User: A phenylalanine sits in a loop on my target, 50S ribosomal protein L15 from an Acidobacteriota bacterium, with lysines and arginines nearby. How does my 72-residue minibinder meet that site?

Target: MPLHRRLPKRGFNNKFRIEYTEVNLDQLDKLSASEIGLKELVDSGLIHSEAERVKVLARGRLSTAKTIQAQAFSQSAVRKIEESGGKAIIVGKE

Starting binder: SDMFNRASAIAKRLPPNEQDAVAQAADIAEFADESPEIIVRRVRRLLRNNGVSDADVRRIIDIIRDYLARRG

Co-folded model of the target and the binder:
């Protein structure tokens, strides 16, 4: 247990940054699959490995309903996914 | 979620391309690993480049600054 009550520093220290691979909805819209997990993201070249941490962001739109798996979603991305009839599924833990 | 709700209320009155820009601005504020000053600069540029009025840019920037101040 630490002996010093000094609060941890918060901020923009890149040594503590959690690195996410960003994927936007316009990129996902190009994929024909309706169910998109980490395997589909690797197969499409949007990420390099199923071990990557993926966050889905809201740029663009989905023209079809898609079920999308990723470690994180922005609130705007979830809204757009659901408005298109799809589903955002959070997988993995930080 | 307060940032999302406040930004969304402004975006509802805007054309689709500007709504998309506001959604992207919220994404930047939510996830960018940068200083607040850099985040604000990116958001301002994004919104102006997509035709968002100066008044709405200012309102959205104020919302984002409030969010970043509470986060840090």
């Amino acid at each position: 247990m630490p002996l010093h009550r000094r609060l941890p520093k918060r901020g923009f220290n890149n040594k503590f940054r959690i690195e996410y691979t960003e994927v936007n909805l316009d990129q996902l819209d190009k994929l024909s699959a309706s169910e998109i997990g980490l395997k589909e993201l690797v197969d499409s070249g949007l990420i390099h490995s199923e071990a990557e941490r993926v966050k889905v962001l809201a740029r663009g739109r989905l023209s079809t309903a898609k079920t999308i798996q990723a470690q994180a979603f922005s609130q705007s991305a979830v809204r757009k996914i659901e408005e298109s009839g799809g589903k955002a599924i959070i997988v993995g833990k930080e | 979620s307060d940032m999302f709700n406040r930004a969304s209320a402004i975006a509802k009155r805007l054309p689709p391309n500007e709504q998309d820009a506001v959604a992207q601005a919220a994404d930047i504020a939510e996830f960018a690993d940068e200083s607040p000053e850099i985040i604000v600069r990116r958001v301002r540029r994004l919104l102006r480049n997509n035709g968002v009025s100066d008044a709405d840019v200012r309102r959205i920037i104020d919302i984002i600054r409030d969010y970043l101040a509470r986060r840090g």

Expert: Every structure and binding effect here is computed, not measured. The binder's second helix lays Phe31 against that residue, Phe73, and the target's Lys55, Leu57 and Ser74. Along the same helix, Asp20, Gln24, Asp27 and Glu30 meet target loops, while Phe4 in the first helix rests on the target's Gln75, Ser76 and Arg79. Each variant is compared with its parent, the best design so far.

User: What happens with proline 16 to alanine and arginine 71 to phenylalanine?

Expert: Predicted binding is greatly improved. Position 16, in the second helix, has no steady contact either way, and position 71, in the last helix, loses a faint one with the target's Arg10. The pose shifts: the binder's Ser1 gains a backbone hydrogen bond to the target's Gln75, and Asp33 stops packing on the target's Arg17. Removing a positive charge may suit this basic target, but neither substitution is isolated. This variant becomes the parent.

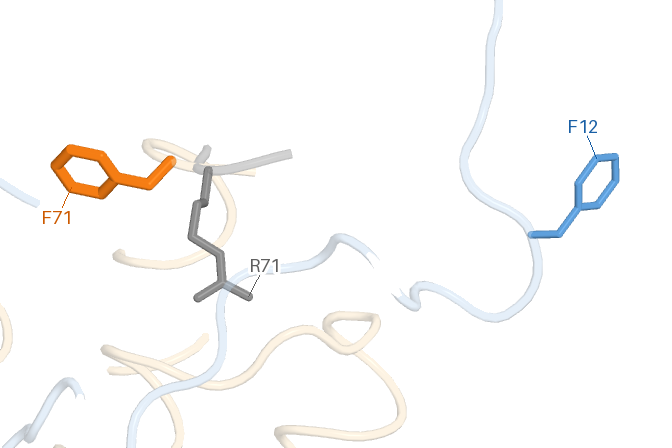
Arginine 71 to phenylalanine with the target's Phe12, showing the old side chain in gray, the new in orange and target residues in blue. Dashes in these pictures mark polar contacts in a single prediction; only those that persist from model to model count as bonds in the text.

User: And serine 1 to threonine with phenylalanine 4 to aspartate?

Expert: Predicted binding is sharply reduced, and no reliable pose emerges. The parent's Ser1 hydrogen-bonds to the target's Gln75, beside the patch Phe4 covers. A small, charged aspartate probably cannot replace that ring, though threonine may also contribute.

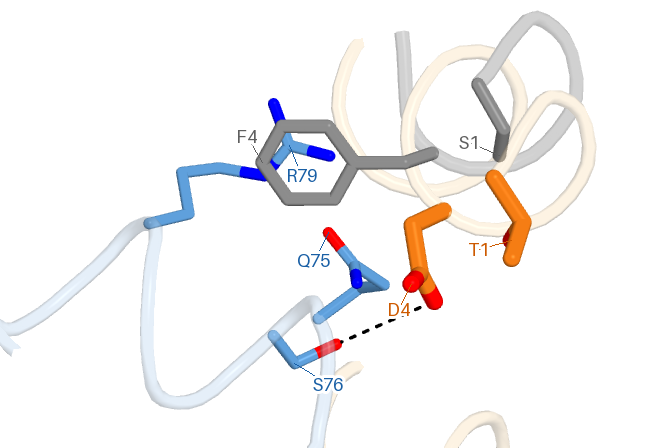
Phenylalanine 4 to aspartate and serine 1 to threonine, with the target's Gln75, Ser76 and Arg79.

User: Phenylalanine 31 to threonine and aspartate 33 to alanine?

Expert: The pair leaves predicted binding much reduced, with the placement uncertain. Asp33, in a loop, only grazes the target's Arg17, so the likelier cause is threonine failing to span Phe31's patch around the target's Leu57 and Phe73.

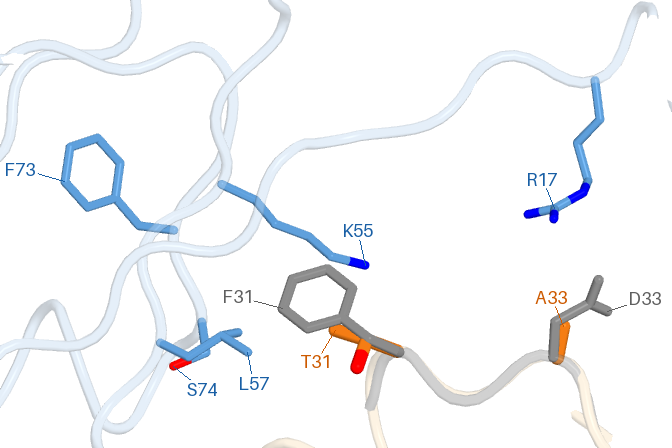
Phenylalanine 31 to threonine and aspartate 33 to alanine, overlaid on the parent's pose, with the target's Arg17, Lys55, Leu57, Phe73 and Ser74.

User: What about alanine 16 to proline, alanine 23 to aspartate and aspartate 33 to histidine?

Expert: Predicted binding is clearly improved. Ala23, in the second helix, hardly reaches the target, whereas Asp23 packs on the target's Ser76 and Lys80 and forms salt bridges with Arg79 and Lys80. His33 packs on the target's Arg17, and Pro16 makes no steady contact. Charge pairing is a plausible explanation, though not separately tested. All three substitutions carry forward.

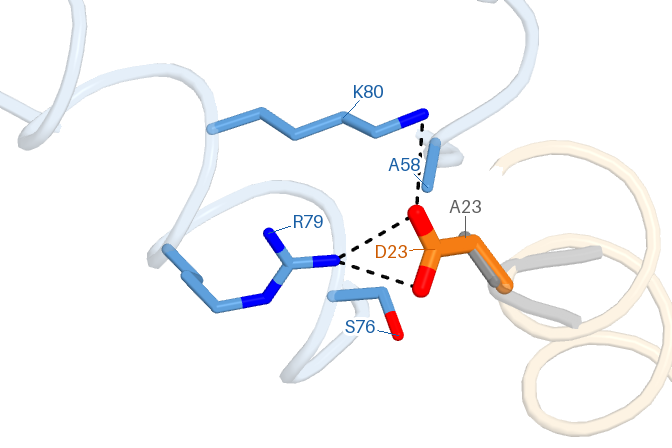
Alanine 23 to aspartate, with the target's Ala58, Ser76, Arg79 and Lys80.

User: Aspartate 27 to threonine with histidine 33 to asparagine?

Expert: Predicted binding is heavily reduced, leaving no dependable pose. The parent's Asp27 packs on the target's Leu57 and hydrogen-bonds to both Ser74 and the Ala58 backbone. Threonine's single hydroxyl may not bridge them, and His33's packing is also at stake.

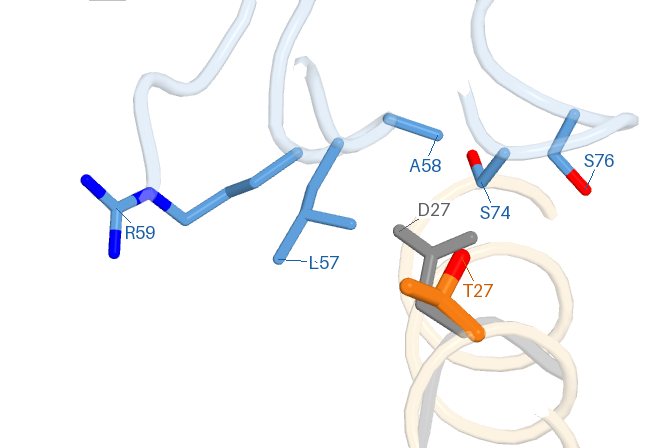
Aspartate 27 to threonine, overlaid on the parent's pose, with the target's Leu57, Ala58, Arg59, Ser74 and Ser76.

User: Glutamate 30 to glutamine and histidine 33 to tyrosine?

Expert: Here predicted binding is greatly reduced. Like glutamate, Gln30 packs on the target's Ser74 and hydrogen-bonds to the Gln75 backbone. Tyr33 still meets the target's Arg17, and Asp27 adds packing on Ala58. These contacts don't explain the drop; losing a negative charge might.

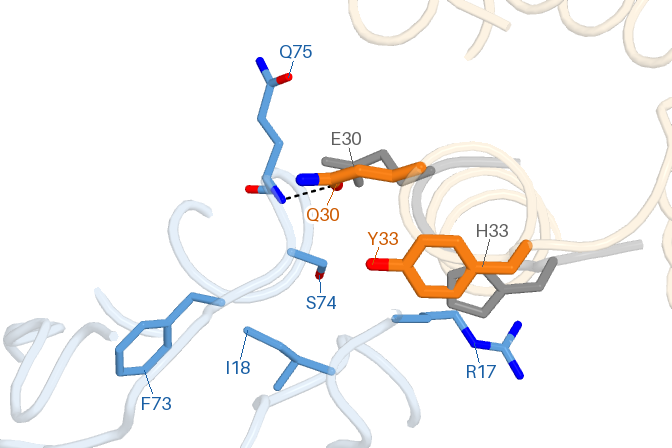
Glutamate 30 to glutamine and histidine 33 to tyrosine, with the target's Arg17, Ile18, Phe73, Ser74 and Gln75.

User: How about serine 1 to valine with glutamate 30 to tyrosine?

Expert: Predicted binding is reduced by a wide margin, and the pose is unresolved. Both original residues hydrogen-bond to the target's Gln75. Valine lacks serine's hydroxyl, and tyrosine is bulky and uncharged, so either could be responsible.

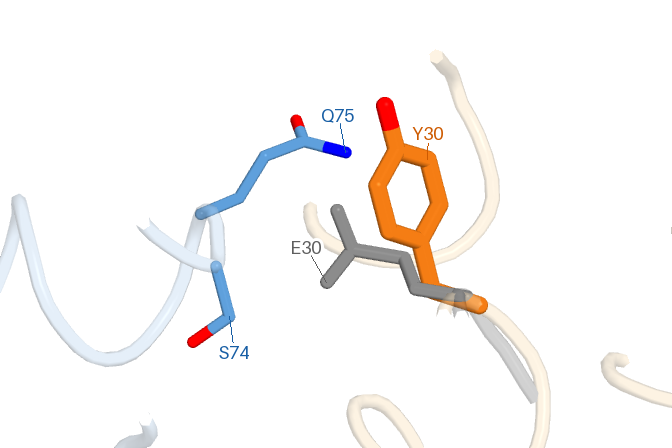
Glutamate 30 to tyrosine, overlaid on the parent's pose, with the target's Ser74 and Gln75.

User: Serine 8 to glutamate and aspartate 23 to tryptophan?

Expert: Together they give sharply reduced predicted binding and no convincing pose. Ser8, in the first helix, only brushes the target's Arg79. Tryptophan cannot make Asp23's salt bridges and may crowd a spot where alanine fits.

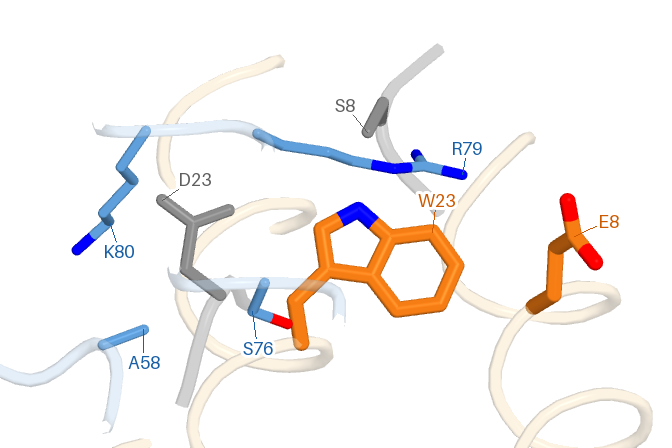
Aspartate 23 to tryptophan and serine 8 to glutamate, with the target's Ala58, Ser76, Arg79 and Lys80.

User: Glutamate 30 to serine with phenylalanine 31 to tyrosine?

Expert: Predicted binding is much reduced, without a trustworthy pose. Serine may be too short to reach the target's Gln75 backbone, while tyrosine brings a hydroxyl to a largely nonpolar patch.

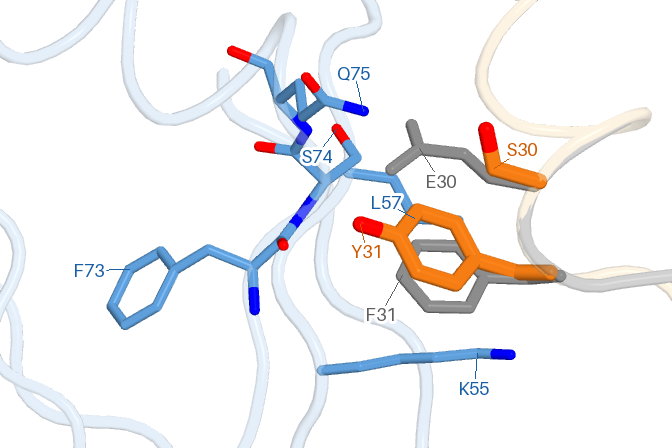
Phenylalanine 31 to tyrosine and glutamate 30 to serine, overlaid on the parent's pose, with the target's Lys55, Leu57, Phe73, Ser74 and Gln75.

User: Phenylalanine 4 to tryptophan and phenylalanine 31 to asparagine?

Expert: This variant's predicted binding is strongly reduced, and its placement is unclear. Small, polar asparagine seems a poor partner for the target's Leu57 and Phe73. That obscures whether the larger ring at position 4 fits.

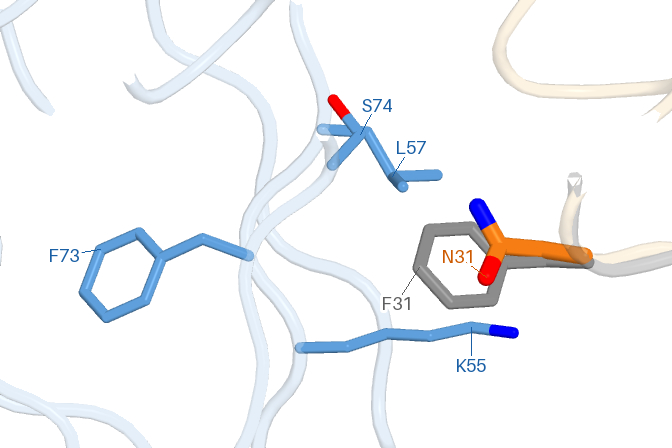
Phenylalanine 31 to asparagine, overlaid on the parent's pose, with the target's Lys55, Leu57, Phe73 and Ser74.

User: Histidine 33 to aspartate with glutamate 34 to aspartate?

Expert: Predicted binding is essentially unchanged. Position 33 trades packing on the target's Arg17 for a glancing contact with Arg10, and its loop neighbor has no steady contact either way. The histidine therefore looks dispensable. The parent stays.

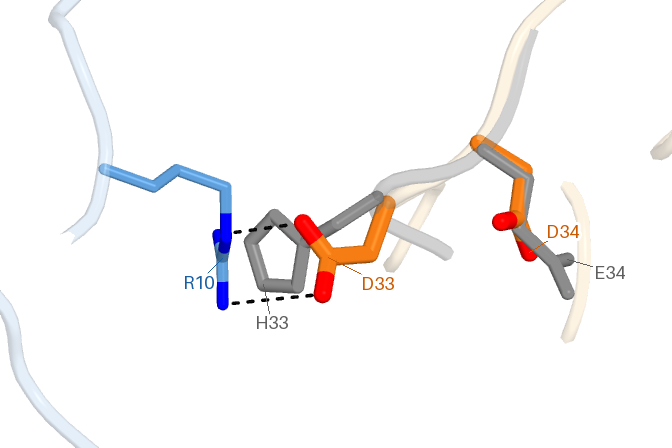
Histidine 33 to aspartate and glutamate 34 to aspartate, with the parent overlaid on the new pose and the target's Arg10.

User: Aspartate 27 to isoleucine and glutamate 30 to alanine?

Expert: Predicted binding is severely reduced, and no firm pose forms. Neither new side chain can hydrogen-bond, which presumably forfeits the links to the target's Ala58, Ser74 and Gln75.

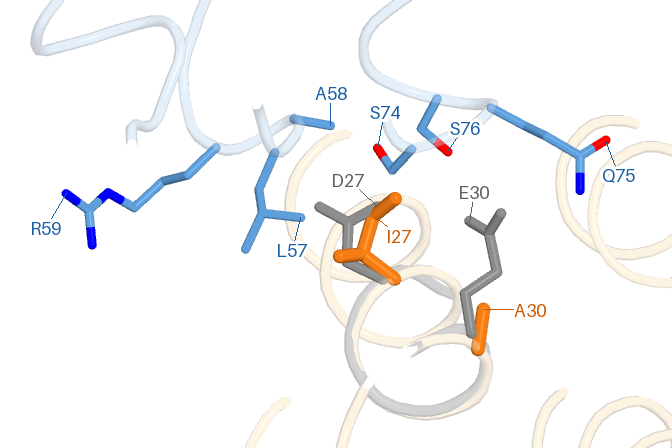
Aspartate 27 to isoleucine and glutamate 30 to alanine, overlaid on the parent's pose, with the target's Leu57, Ala58, Arg59, Ser74, Gln75 and Ser76.

User: Aspartate 23 to glutamate, glutamate 30 to glutamine and phenylalanine 31 to tyrosine?

Expert: These leave predicted binding greatly reduced and the pose in doubt. Glu23 keeps the charge but lengthens the side chain facing the target's Arg79 and Lys80. Gln30 and Tyr31 each appear in an earlier unfavorable variant, so glutamate cannot be judged alone.

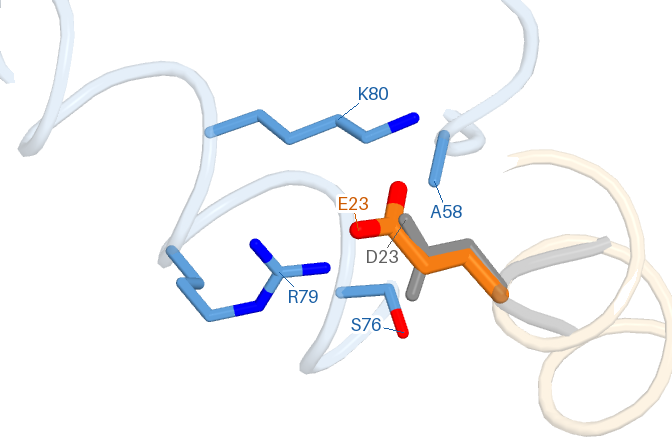
Aspartate 23 to glutamate, overlaid on the parent's pose, with the target's Ala58, Ser76, Arg79 and Lys80.

User: Phenylalanine 4 to lysine, serine 8 to glycine and phenylalanine 31 to alanine?

Expert: Predicted binding is steeply reduced, with no credible pose. Both interface rings disappear, lysine may repel the target's Arg79, and glycine tends to destabilize helices.

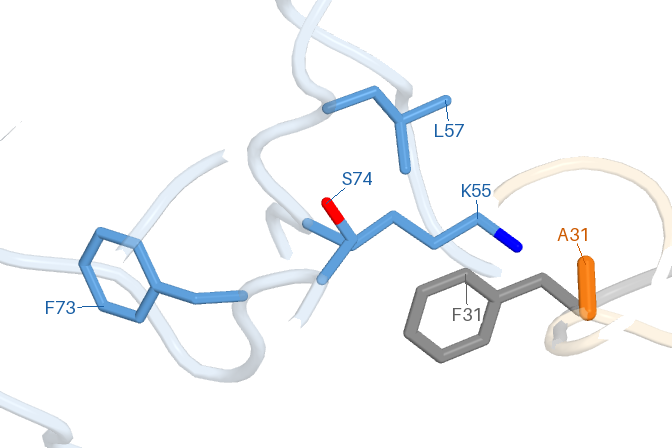
Phenylalanine 31 to alanine, overlaid on the parent's pose, with the target's Lys55, Leu57, Phe73 and Ser74.

User: Glutamate 30 to alanine with phenylalanine 31 to tyrosine?

Expert: Again predicted binding is much reduced and the pose uncertain. Alanine cannot make glutamate's hydrogen bond to the target's Gln75. Tyr31 has only appeared alongside substitutions at position 30, so its own effect is unknown.

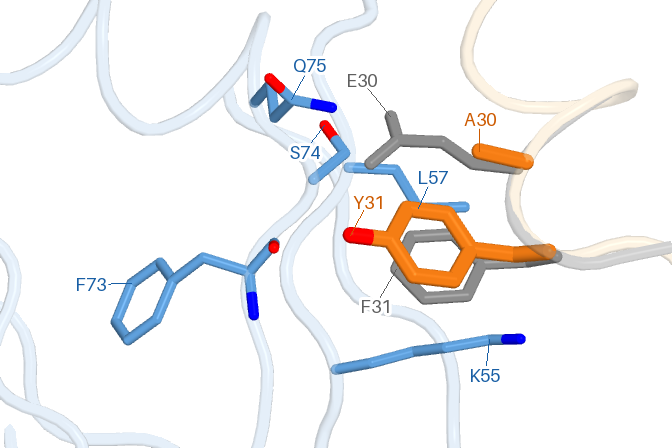
Phenylalanine 31 to tyrosine and glutamate 30 to alanine, overlaid on the parent's pose, with the target's Lys55, Leu57, Phe73, Ser74 and Gln75.

User: Aspartate 23 to serine and glutamine 24 to leucine?

Expert: Predicted binding is sharply reduced, and the binder has no settled position. Serine gives up the salt bridges, but earlier designs dock with alanine there. Replacing polar Gln24, which lies against the target's Arg59, may therefore matter too.

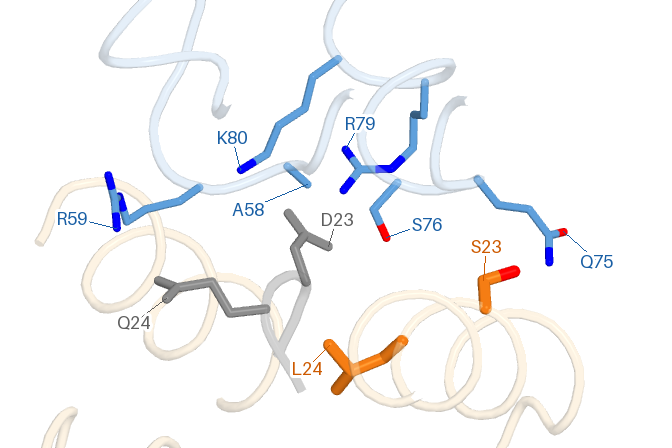
Aspartate 23 to serine and glutamine 24 to leucine, with the target's Ala58, Arg59, Gln75, Ser76, Arg79 and Lys80.

User: Phenylalanine 4 to tyrosine with glutamate 34 to glutamine?

Expert: Predicted binding is clearly improved. Tyr4 keeps the packing on the target's Gln75 and Ser76 but not Arg79, and position 34 still has no steady contact. The binder's Asn5 and Asp23 gain hydrogen bonds to Gln75 and Ser76 respectively. Ser1 loses one of its bonds to Gln75, and Phe31 no longer packs on Phe73. Tyrosine may suit this polar patch, although its effect isn't isolated. Both substitutions are kept.

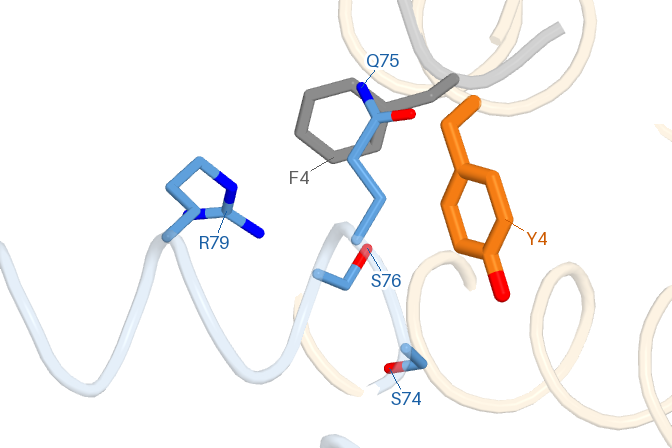
Phenylalanine 4 to tyrosine, with the target's Ser74, Gln75, Ser76 and Arg79.

User: Which design is best overall, and what does this target want?

Expert: That last variant is best, with a confidently modelled interface and predicted binding greatly improved over the start. It carries Tyr4, Asp23, His33, Gln34 and Phe71.

Final binder: SDMYNRASAIAKRLPPNEQDAVDQAADIAEFAHQSPEIIVRRVRRLLRNNGVSDADVRRIIDIIRDYLARFG

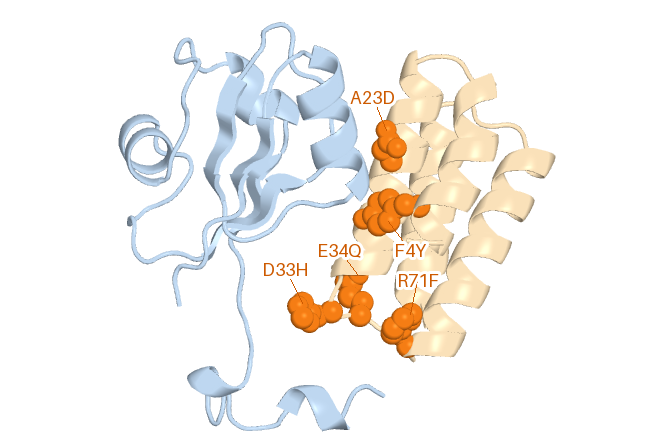
The final complex, with the target pale blue, the binder pale orange and side chains that differ from the start as orange spheres.

The predictions favor an acidic second helix with an aromatic ring at either side of the interface. On the binder, Asp20 pairs with the target's Lys80 and hydrogen-bonds to the Gly60 backbone, Asp23 pairs with Arg79 and Lys80, and Asp27 bridges Ala58 and Ser74. Gln24 lies against the target's Arg59. The rings are phenylalanine at 31, over the target's Lys55, Leu57 and Ser74, and tyrosine or phenylalanine at 4, with the binder's Ser1 and Asn5 hydrogen-bonding to Gln75.

Glu30 makes no steady contact in the final model, yet every variant replacing it fares much worse. Positions 16, 33 and 34 look more tolerant. With the caveat that substitutions always come in groups, the predictions argue against removing the charges at 23, 27 and 30, adding bulk at 23, or swapping either ring for a small or charged side chain.